Recognition of a type VI secretion system-associated protein by a nanobody

The target was a type VI secretion system-associated protein: MKRLILALVIGASFSANAGVEKVGSWITKSETNKMTDQTDFVALNTSPDTYNKAGSTRETTLVLRCSDNKTDVYLSFSDYMGSDSPRITMRLDDGKPVKKTWGGGEGGDAAFAPQPIQFIKELAKHKKVIFGFEPYGTTMQVVEFDLSEIDKVLENLSQACKWK

The starting binder was a nanobody: QVQLQESGGGLVQPGGSLRLSCAASGRTISGSDASWFRQAPGKEREFVAVAYGTGGSTFYADSVQGRFTVSRDDAKNTVYLQMNSLKPEDTAVYYCAIRRDMLSISGGYYWGQGTQVTVSA

This is the structural model for those sequences.
């Protein structure tokens, strides 16, 4: 009764404030930069597949981002991948696995797709994507992403970064 | 804004020890992975150790396993690196890094300015 009024309202308010929304398996954030008059946009899809490393549960997130008119698509591994460019295996739906080498991130925990707009448009034709990767000091890990409602995410992303 | 300040570097003889500290301000490190990286002259920045933000666990590069210990004190917003049995090949600038929030548009890490560690006879 008394606790219901305040705690539930505040606690349930994951706020569309600051442009945060849930769209299927995606959590999205949108923000207009008053210095550049550009809309920045990020969409996060965190796989339900996890792995354990040294007693810590590690999550993998597929990120679609528009920042300062630059489109990026990357995997955030939440784990160090090594000093070399990340090697990944990718599978779209039930298709054939394909080996790829993507660009590394500044802390060695991300892999950036080389042609992000082309890649996003390819993802939009599919229901799921599976990635295989080998974090530093571990064996191959495999994670799946549900691409449901990516069309809605892509609409916002392409508007933010002004491409079709 | 978010700042990371390393301290505790210096000159030490082989076999010696140093304790690095990284004080964070502008946000809590709680829940974020806190890492140490190093860069020797003419080399790319390389991973040293991580104190994971959840579960209390740590992980180390092979080159430092058993000699270095990373720890964190979230109440003091500080990360530490205890370096024992130091070798000349440990000579580098050491950087503290804290992973940014996943919803941050910029992504990536916050980086400190670095502290020099020199291991010389």
């Amino acid at each position: 009764m008394k606790r219901l009024i305040l705690a539930l309202v505040i606690g349930a308010s994951f706020s569309a404030n600051a442009g945060v929304e849930k769209v299927g398996s995606w959590i999205t954030k949108s923000e207009t930069n008053k210095m550049t008059d550009q809309t920045d946009f990020v969409a996060l899809n965190t796989s339900p597949d996890t792995y354990n490393k040294a007693g810590s549960t590690r999550e993998t997130t597929l990120v679609l981002r528009c920042s300062d008119n630059k489109t990026d698509v990357y995997l955030s591994f939440s784990d160090y991948m090594g000093s070399d460019s990340p090697r990944i295996t990718m599978r779209l739906d039930d298709g054939k696995p394909v080996k790829k080498t993507w660009g590394g991130g500044e802390g060695g925990d991300a892999a950036f797709a080389p042609q992000p707009i082309q890649f996003i448009k390819e993802l939009a034709k599919h229901k799921k994507v599976i990635f295989g990767f080998e974090p530093y000091g571990t064996t191959m890990q495999v994670v799946e992403f549900d691409l449901s409602e990516i069309d809605k995410v892509l609409e916002n992303l392409s508007q933010a970064c002004k491409w079709k | 804004q978010v700042q990371l300040q390393e301290s505790g570097g210096g000159l030490v003889q082989p076999g010696g020890s140093l304790r690095l500290s990284c004080a964070a301000s502008g946000r809590t490190i709680s829940g974020s992975d806190a890492s140490w990286f190093r860069q020797a002259p003419g080399k790319e920045r390389e991973f040293v150790a991580v104190a994971y933000g959840t579960g209390g666990s740590t992980f180390y590069a092979d080159s430092v396993q058993g000699r270095f210990t990373v720890s964190r004190d979230d109440a003091k917003n500080t990360v530490y690196l205890q370096m024992n049995s130091l070798k000349p090949e440990d000579t580098a600038v050491y950087y503290c890094a804290i992973r940014r929030d996943m919803l941050s548009i910029s992504g990536g890490y916050y980086w400190g300015q670095g502290t020099q560690v020199t291991v010389s006879a």

The site lay across the target's strands and neighbouring loops. It offered nonpolar surface at Val42 and Leu44, aromatic rings at Tyr80 and Tyr136, positive charges at Lys53, Arg58 and Arg65, and negative charges at Asp79, Glu106 and Asp109.

Nothing was measured experimentally: the structures were predicted, and each effect was judged by a computed score for the interface. Each design was built on the best so far, the incumbent, and compared with it. Below, mutated residues belong to the binder and the partners they touch to the target. Numbering runs sequentially along each chain and follows no antibody scheme.

The first design had phenylalanine in place of Tyr52, valine in place of Phe59 and leucine in place of Tyr109. In the binder's CDR2 loop, Tyr52 had touched Ser56 and Arg58 and hydrogen-bonded to Asp79, while Phe59 lay against Lys53 and Tyr136. In CDR3, Tyr109 had engaged Glu106, Gly107 and Asp109. Computed binding fell sharply. The binder could not be placed reliably, so the loss of two rings and two hydroxyls was only a plausible cause.

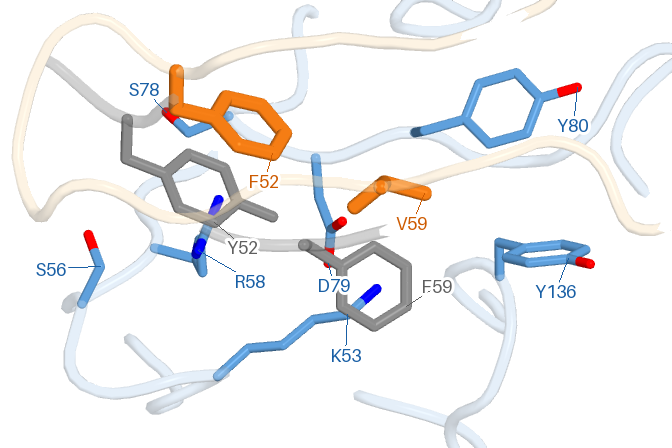
Phenylalanine in place of Tyr52 and valine in place of Phe59, with old side chains gray, new ones orange, and target residues including Lys53, Arg58 and Tyr136 blue. These views use one predicted model apiece and draw its polar contacts as dashes; the text follows the consensus of the predictions, so the two can differ.

Next came asparagine in place of Asp33, a CDR1 residue salt-bridged to Arg58, and tryptophan in place of Leu103, a CDR3 residue resting on Lys29 and Leu44. The modelled interaction got weaker. Tryptophan additionally reached Val20, Ile27 and Thr28, but asparagine merely grazed Asp109. The wider packing may not have repaid the lost charge pair.

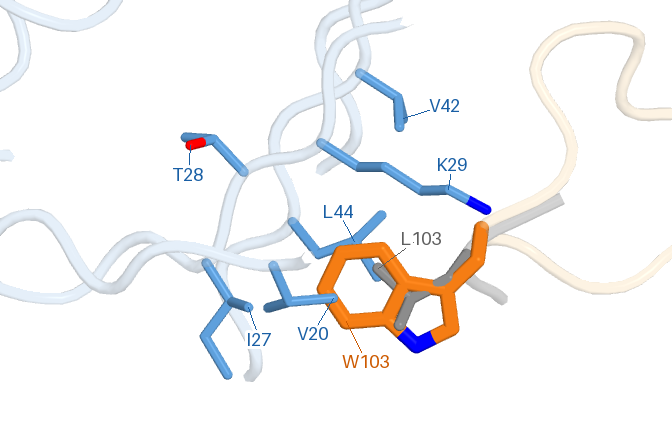
Tryptophan in place of Leu103, with target Val20, Ile27, Lys29 and Leu44.

Another design put valine in place of Leu103, leucine in place of Ser106 and aspartate in place of Tyr109. These CDR3 residues had met, respectively, Lys29 and Leu44, Arg65, and the loop around Gly107. The result was far inferior by the score, with no dependable docking geometry. Aspartate may have been repelled by the target's Glu106 and Asp109, though its effect was not isolated.

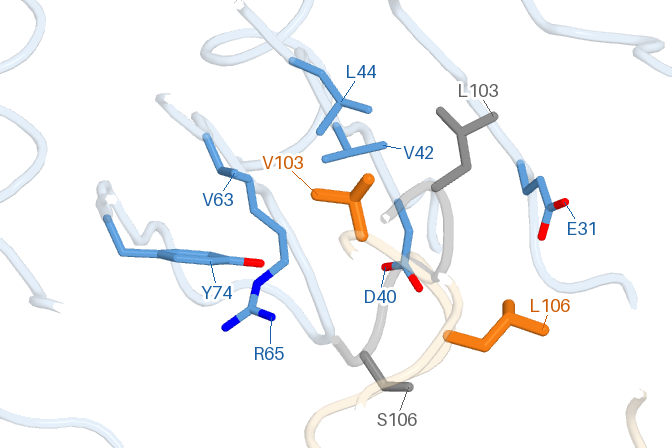
Valine in place of Leu103 and leucine in place of Ser106, with target Val42, Leu44 and Arg65.

Aspartate in place of Thr54, in CDR2, was paired with proline in place of Gly107, in CDR3. The threonine's backbone had hydrogen-bonded to Ser56, and the glycine had brushed Arg65 and Tyr74. Computed binding went up, and this design became the incumbent. Aspartate bonded to Ser56 and the backbone of Thr57, while proline lay against Arg65. An acid near the target's Arg58, a stiffer CDR3, or both could have helped.

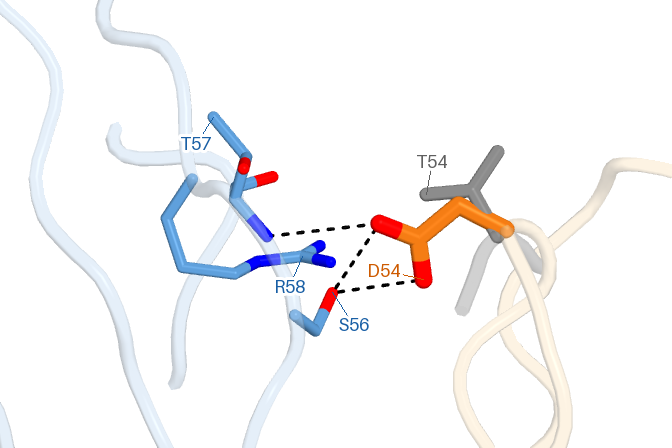
Aspartate in place of Thr54, with target Ser56, Thr57 and Arg58.

Arginine in place of Gly108 altered a CDR3 position that had scarcely reached Glu106. The modelled interaction weakened. Arginine touched Tyr74, hydrogen-bonded to Ser76 and the Glu106 backbone, and paired with Asp109, but the binder's Met102, Ser104 and Pro107 lost contacts with Arg65. Accommodating the long cation probably displaced the loop.

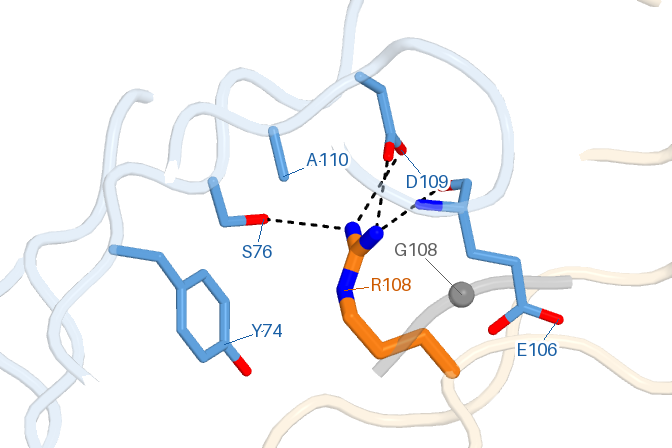
Arginine in place of Gly108, with target Tyr74, Ser76, Glu106 and Asp109.

The next design had proline in place of Tyr52, which had leaned on Ser56 and Arg58, and asparagine in place of Tyr109, which had contacted Gly107 and Asp109. Computed binding dropped steeply. Proline hardly reached Arg58, asparagine found no lasting partner, and the binder's Asp33 lost its salt bridge. The smaller residues apparently could not fill in for the rings.

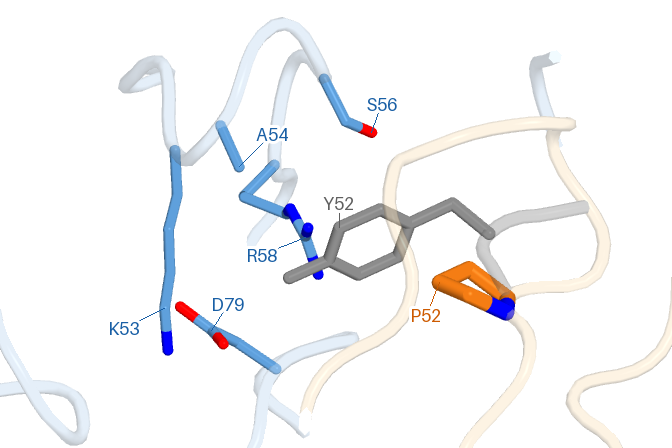
Proline in place of Tyr52, with target Ser56, Arg58 and Asp79.

Phenylalanine in place of Met102 came with glycine in place of Pro107. The CDR3 methionine had rested on Leu44 and Thr61, and both residues had contacted Arg65. This design was inferior by the score. Phenylalanine kept the packing and added Ser76, whereas glycine only skimmed Arg65. Renewed loop flexibility may have been the cost, although the ring's bulk could not be excluded.

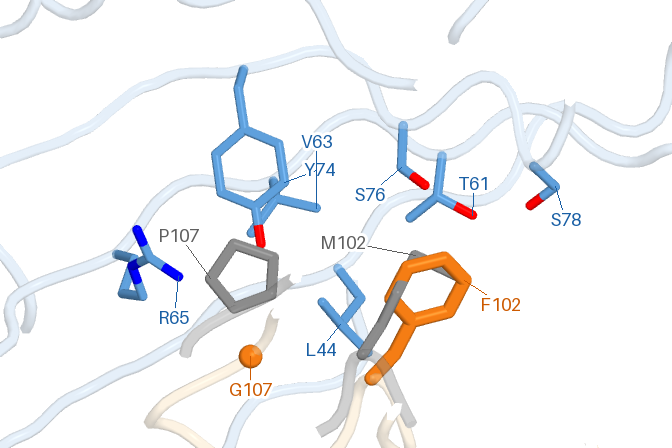
Phenylalanine in place of Met102 and glycine in place of Pro107, with target Leu44, Thr61 and Arg65.

Alanine was then put in place of Ser57, a CDR2 residue hydrogen-bonded to the backbone of Ala54. Computed binding was essentially unchanged, and the incumbent kept its serine. Alanine settled against Ser56, suggesting that the hydrogen bond was worth little or that packing compensated for it.

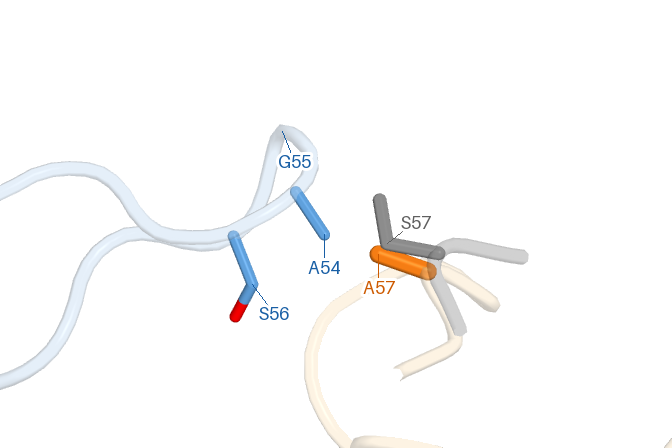
Alanine in place of Ser57, with target Ala54, Gly55 and Ser56.

Phenylalanine in place of Ile105 changed a CDR3 residue that by now made only glancing contact with Arg65 and Ser67. The modelled interaction got stronger, and the mutation was kept. Phenylalanine lay across Lys29, Ser30, Glu31, Asp40, Phe41 and Val42, with its backbone bonded to Ser67. The broad ring probably covered these strands well enough to outweigh the loss of nearby backbone bonds to the target's Arg65.

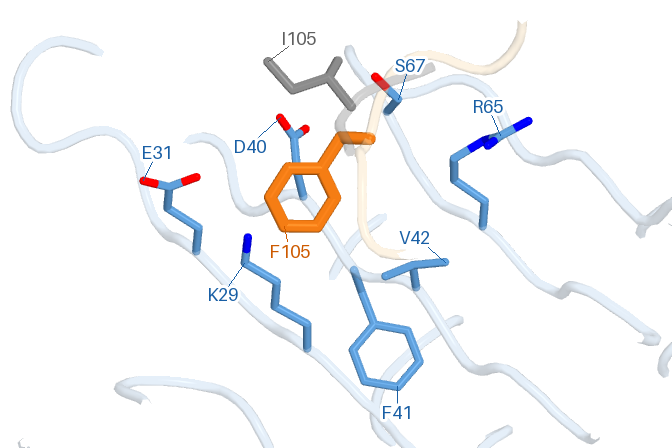
Phenylalanine in place of Ile105, with target Lys29, Glu31, Asp40, Phe41 and Val42.

Leucine in place of Met102 was combined with histidine in place of Tyr109. Methionine had touched Leu44 and Thr61, and tyrosine Glu106, Gly107 and Asp109. The design was about level by the score and was not adopted. Leucine reproduced the packing, and histidine retained the Gly107 contact and the hydrogen bond to Asp109, so both seemed adequate substitutes.

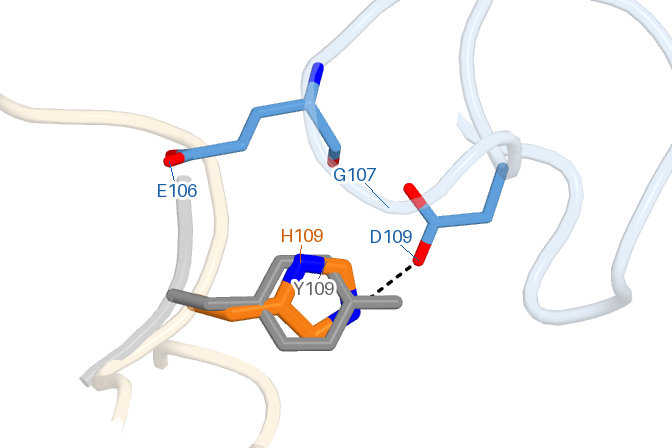
Histidine in place of Tyr109, with target Glu106, Gly107 and Asp109.

Leucine in place of Met102 and histidine in place of Tyr109 were then joined by valine in place of Ala34, a CDR1 residue without a steady partner. Computed binding rose, and all three mutations entered the incumbent. Leucine now also reached Ser76, histidine hydrogen-bonded with Glu106, and the binder's Leu103 gained contact with Val20. Valine, the only difference from the preceding design, still made no lasting contact. It may have acted indirectly, by adjusting how the loops sat.

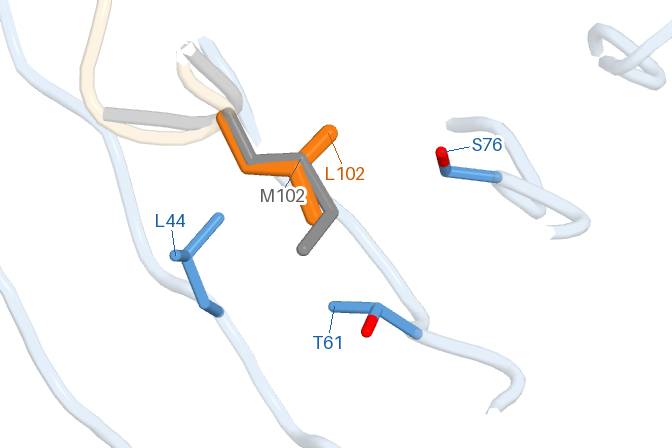
Leucine in place of Met102, with target Leu44, Thr61 and Ser76.

The following design had arginine in place of Tyr52, which had lain against Ser56 and Arg58, and leucine in place of Ser104, which had grazed Val42 and Arg65 from CDR3. The modelled interaction became much weaker. Leucine hardly engaged the target, while the new arginine sat close to Arg58. Repulsion between those positive charges was the likeliest explanation, though it was not tested alone.

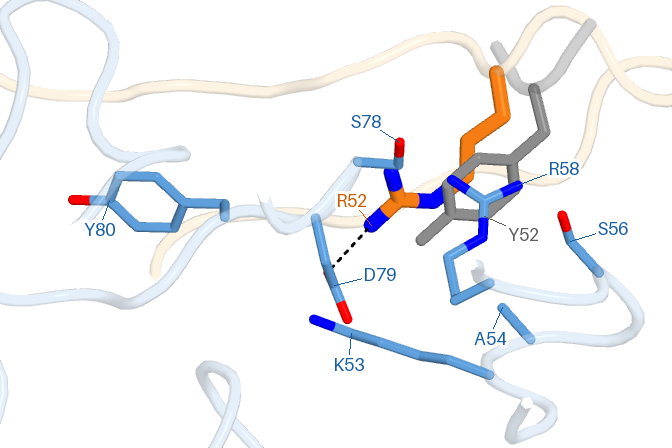
Arginine in place of Tyr52, with target Ser56, Arg58 and Asp79.

Within CDR3, histidine in place of Arg99 accompanied aspartate in place of Gly108. Arginine had touched Ser78 and formed a salt bridge with Asp109, and glycine had brushed Glu106. Computed binding went down. Histidine barely reached Ser76 and Asp109. Aspartate paired with Arg65, but the binder's Pro107 lost its packing there, as it had with arginine at position 108. Either the broken bridge or a disturbed loop could have been responsible.

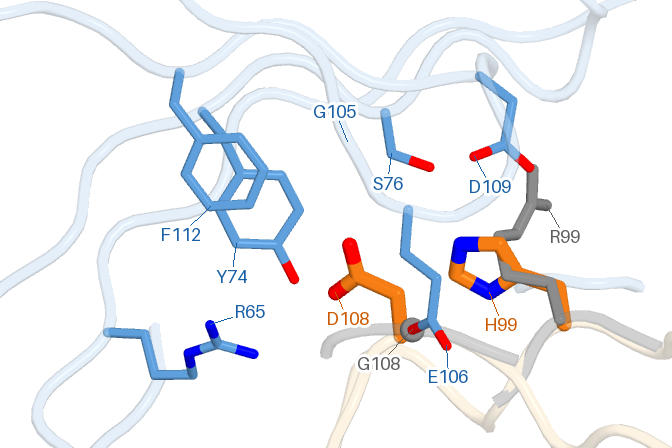
Histidine in place of Arg99 and aspartate in place of Gly108, with target Arg65, Ser76 and Asp109.

Within CDR2, arginine went in place of Asp54 and glutamate in place of Phe59. Aspartate had bonded to Ser56, Thr57 and, by this stage, Arg58, while phenylalanine had rested on Lys53 and Tyr136. The design proved greatly inferior by the score. Arginine only skimmed Ser56, and glutamate paired with Lys53 but lay near Asp79. Both mutations plausibly brought like charges together while giving up useful contacts.

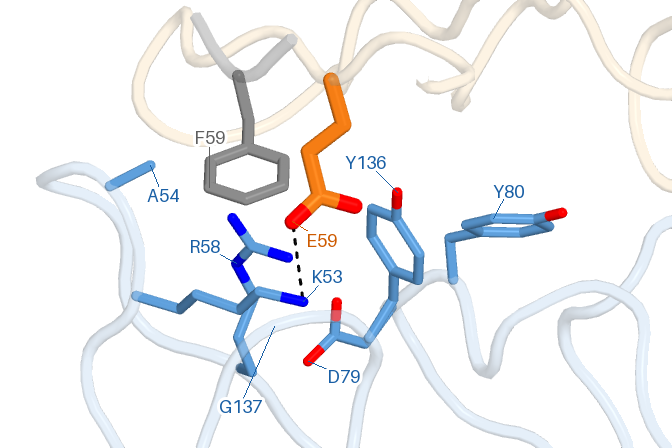
Glutamate in place of Phe59, with target Lys53, Asp79 and Tyr136.

Tryptophan in place of Asp33, the partner of Arg58, was tried with tyrosine in place of His109, which had held Glu106, Gly107 and Asp109. A large fall in computed binding followed. Tryptophan touched Ser78, but the salt bridge was gone and CDR2 lost contacts with Ser56 and Thr57. Tyrosine kept the same partners as histidine and had served in earlier incumbents, so suspicion fell mainly on position 33.

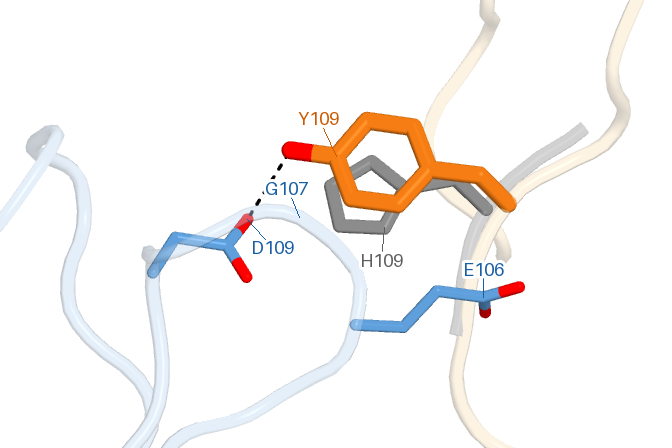
Tyrosine in place of His109, with target Glu106, Gly107 and Asp109.

Another design carried serine in place of Asp33, phenylalanine in place of Tyr52 and proline in place of Gly108. The first two had both engaged Arg58, and glycine had lightly touched Glu106. The modelled interaction was far weaker. Phenylalanine stayed on Arg58, but serine had no stable partner and proline only grazed Arg65. The binder's Asp54 also lost its bridge, and leaving the target's Arg58 without either acid probably contributed.

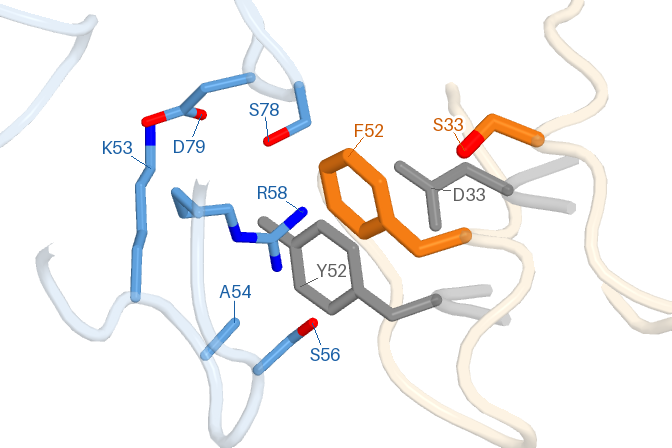
Phenylalanine in place of Tyr52 and serine in place of Asp33, with target Ser56, Arg58 and Asp79.

Glutamine was placed at two CDR2 positions, in place of Gly56, which had no steady contact, and in place of Phe59, which had lain against Lys53 and Tyr136. Computed binding went down heavily. The binder's Gln56 remained unengaged, Gln59 merely brushed its surroundings, and Tyr52 and Asp54 lost their packing against Ser56. Losing the ring, the glycine's backbone freedom, or both may have unseated the loop.

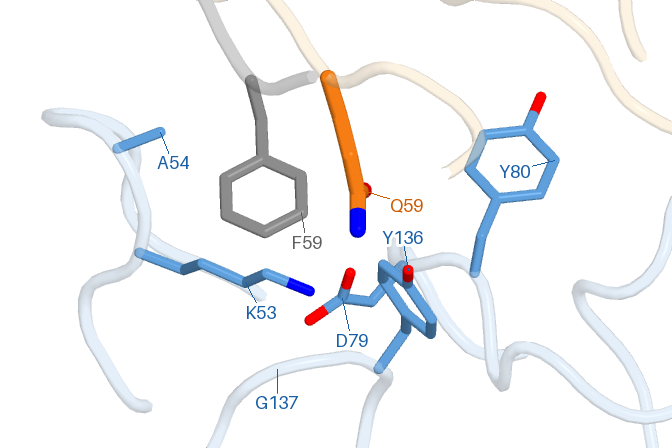
Glutamine in place of Phe59, with target Lys53, Asp79, Tyr80 and Tyr136.

The best design overall carried Val34, Asp54, Leu102, Phe105, Pro107 and His109. It was far superior to the start by the score, and its interface was predicted with confidence. Its sequence was: QVQLQESGGGLVQPGGSLRLSCAASGRTISGSDVSWFRQAPGKEREFVAVAYGDGGSTFYADSVQGRFTVSRDDAKNTVYLQMNSLKPEDTAVYYCAIRRDLLSFSPGHYWGQGTQVTVSA

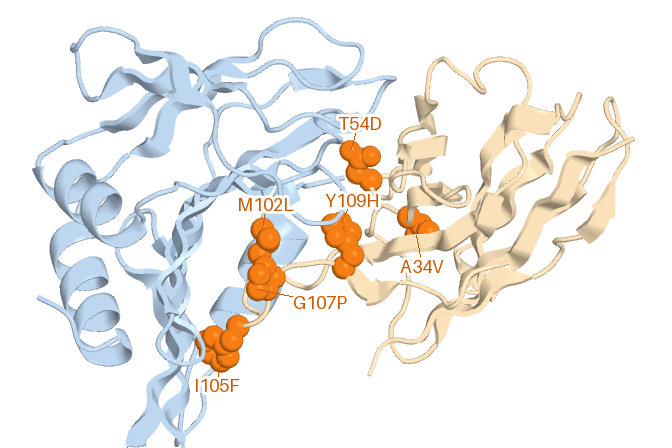
The final complex, with the target pale blue, the binder pale orange and side chains that differ from the start as orange spheres.

The predictions favored a binder that surrounded the target's Arg58 with acids at positions 33 and 54 and tyrosine at 52, and that laid Phe59 against the target's Lys53 and Tyr136. In CDR3 they favored leucines at 102 and 103 over the target's Leu44, a broad ring at 105 across the strands, and proline at 107 against Arg65. The target's acidic loop was best met by Arg99 and a hydrogen-bonding ring, histidine or tyrosine, at 109, supported by the framework's Phe37 and Trp111. Valine at 34 appeared to help indirectly, and position 57 tolerated alanine.

The predictions went against designs that set a positive charge beside the target's Arg58, gave up the existing salt bridges, stripped the rings from binder positions 52, 59 or 109, or replaced the binder's Gly108, although most of these lessons came from combined mutations. New contacts, even salt bridges, were not enough when they came at the expense of a well-seated loop.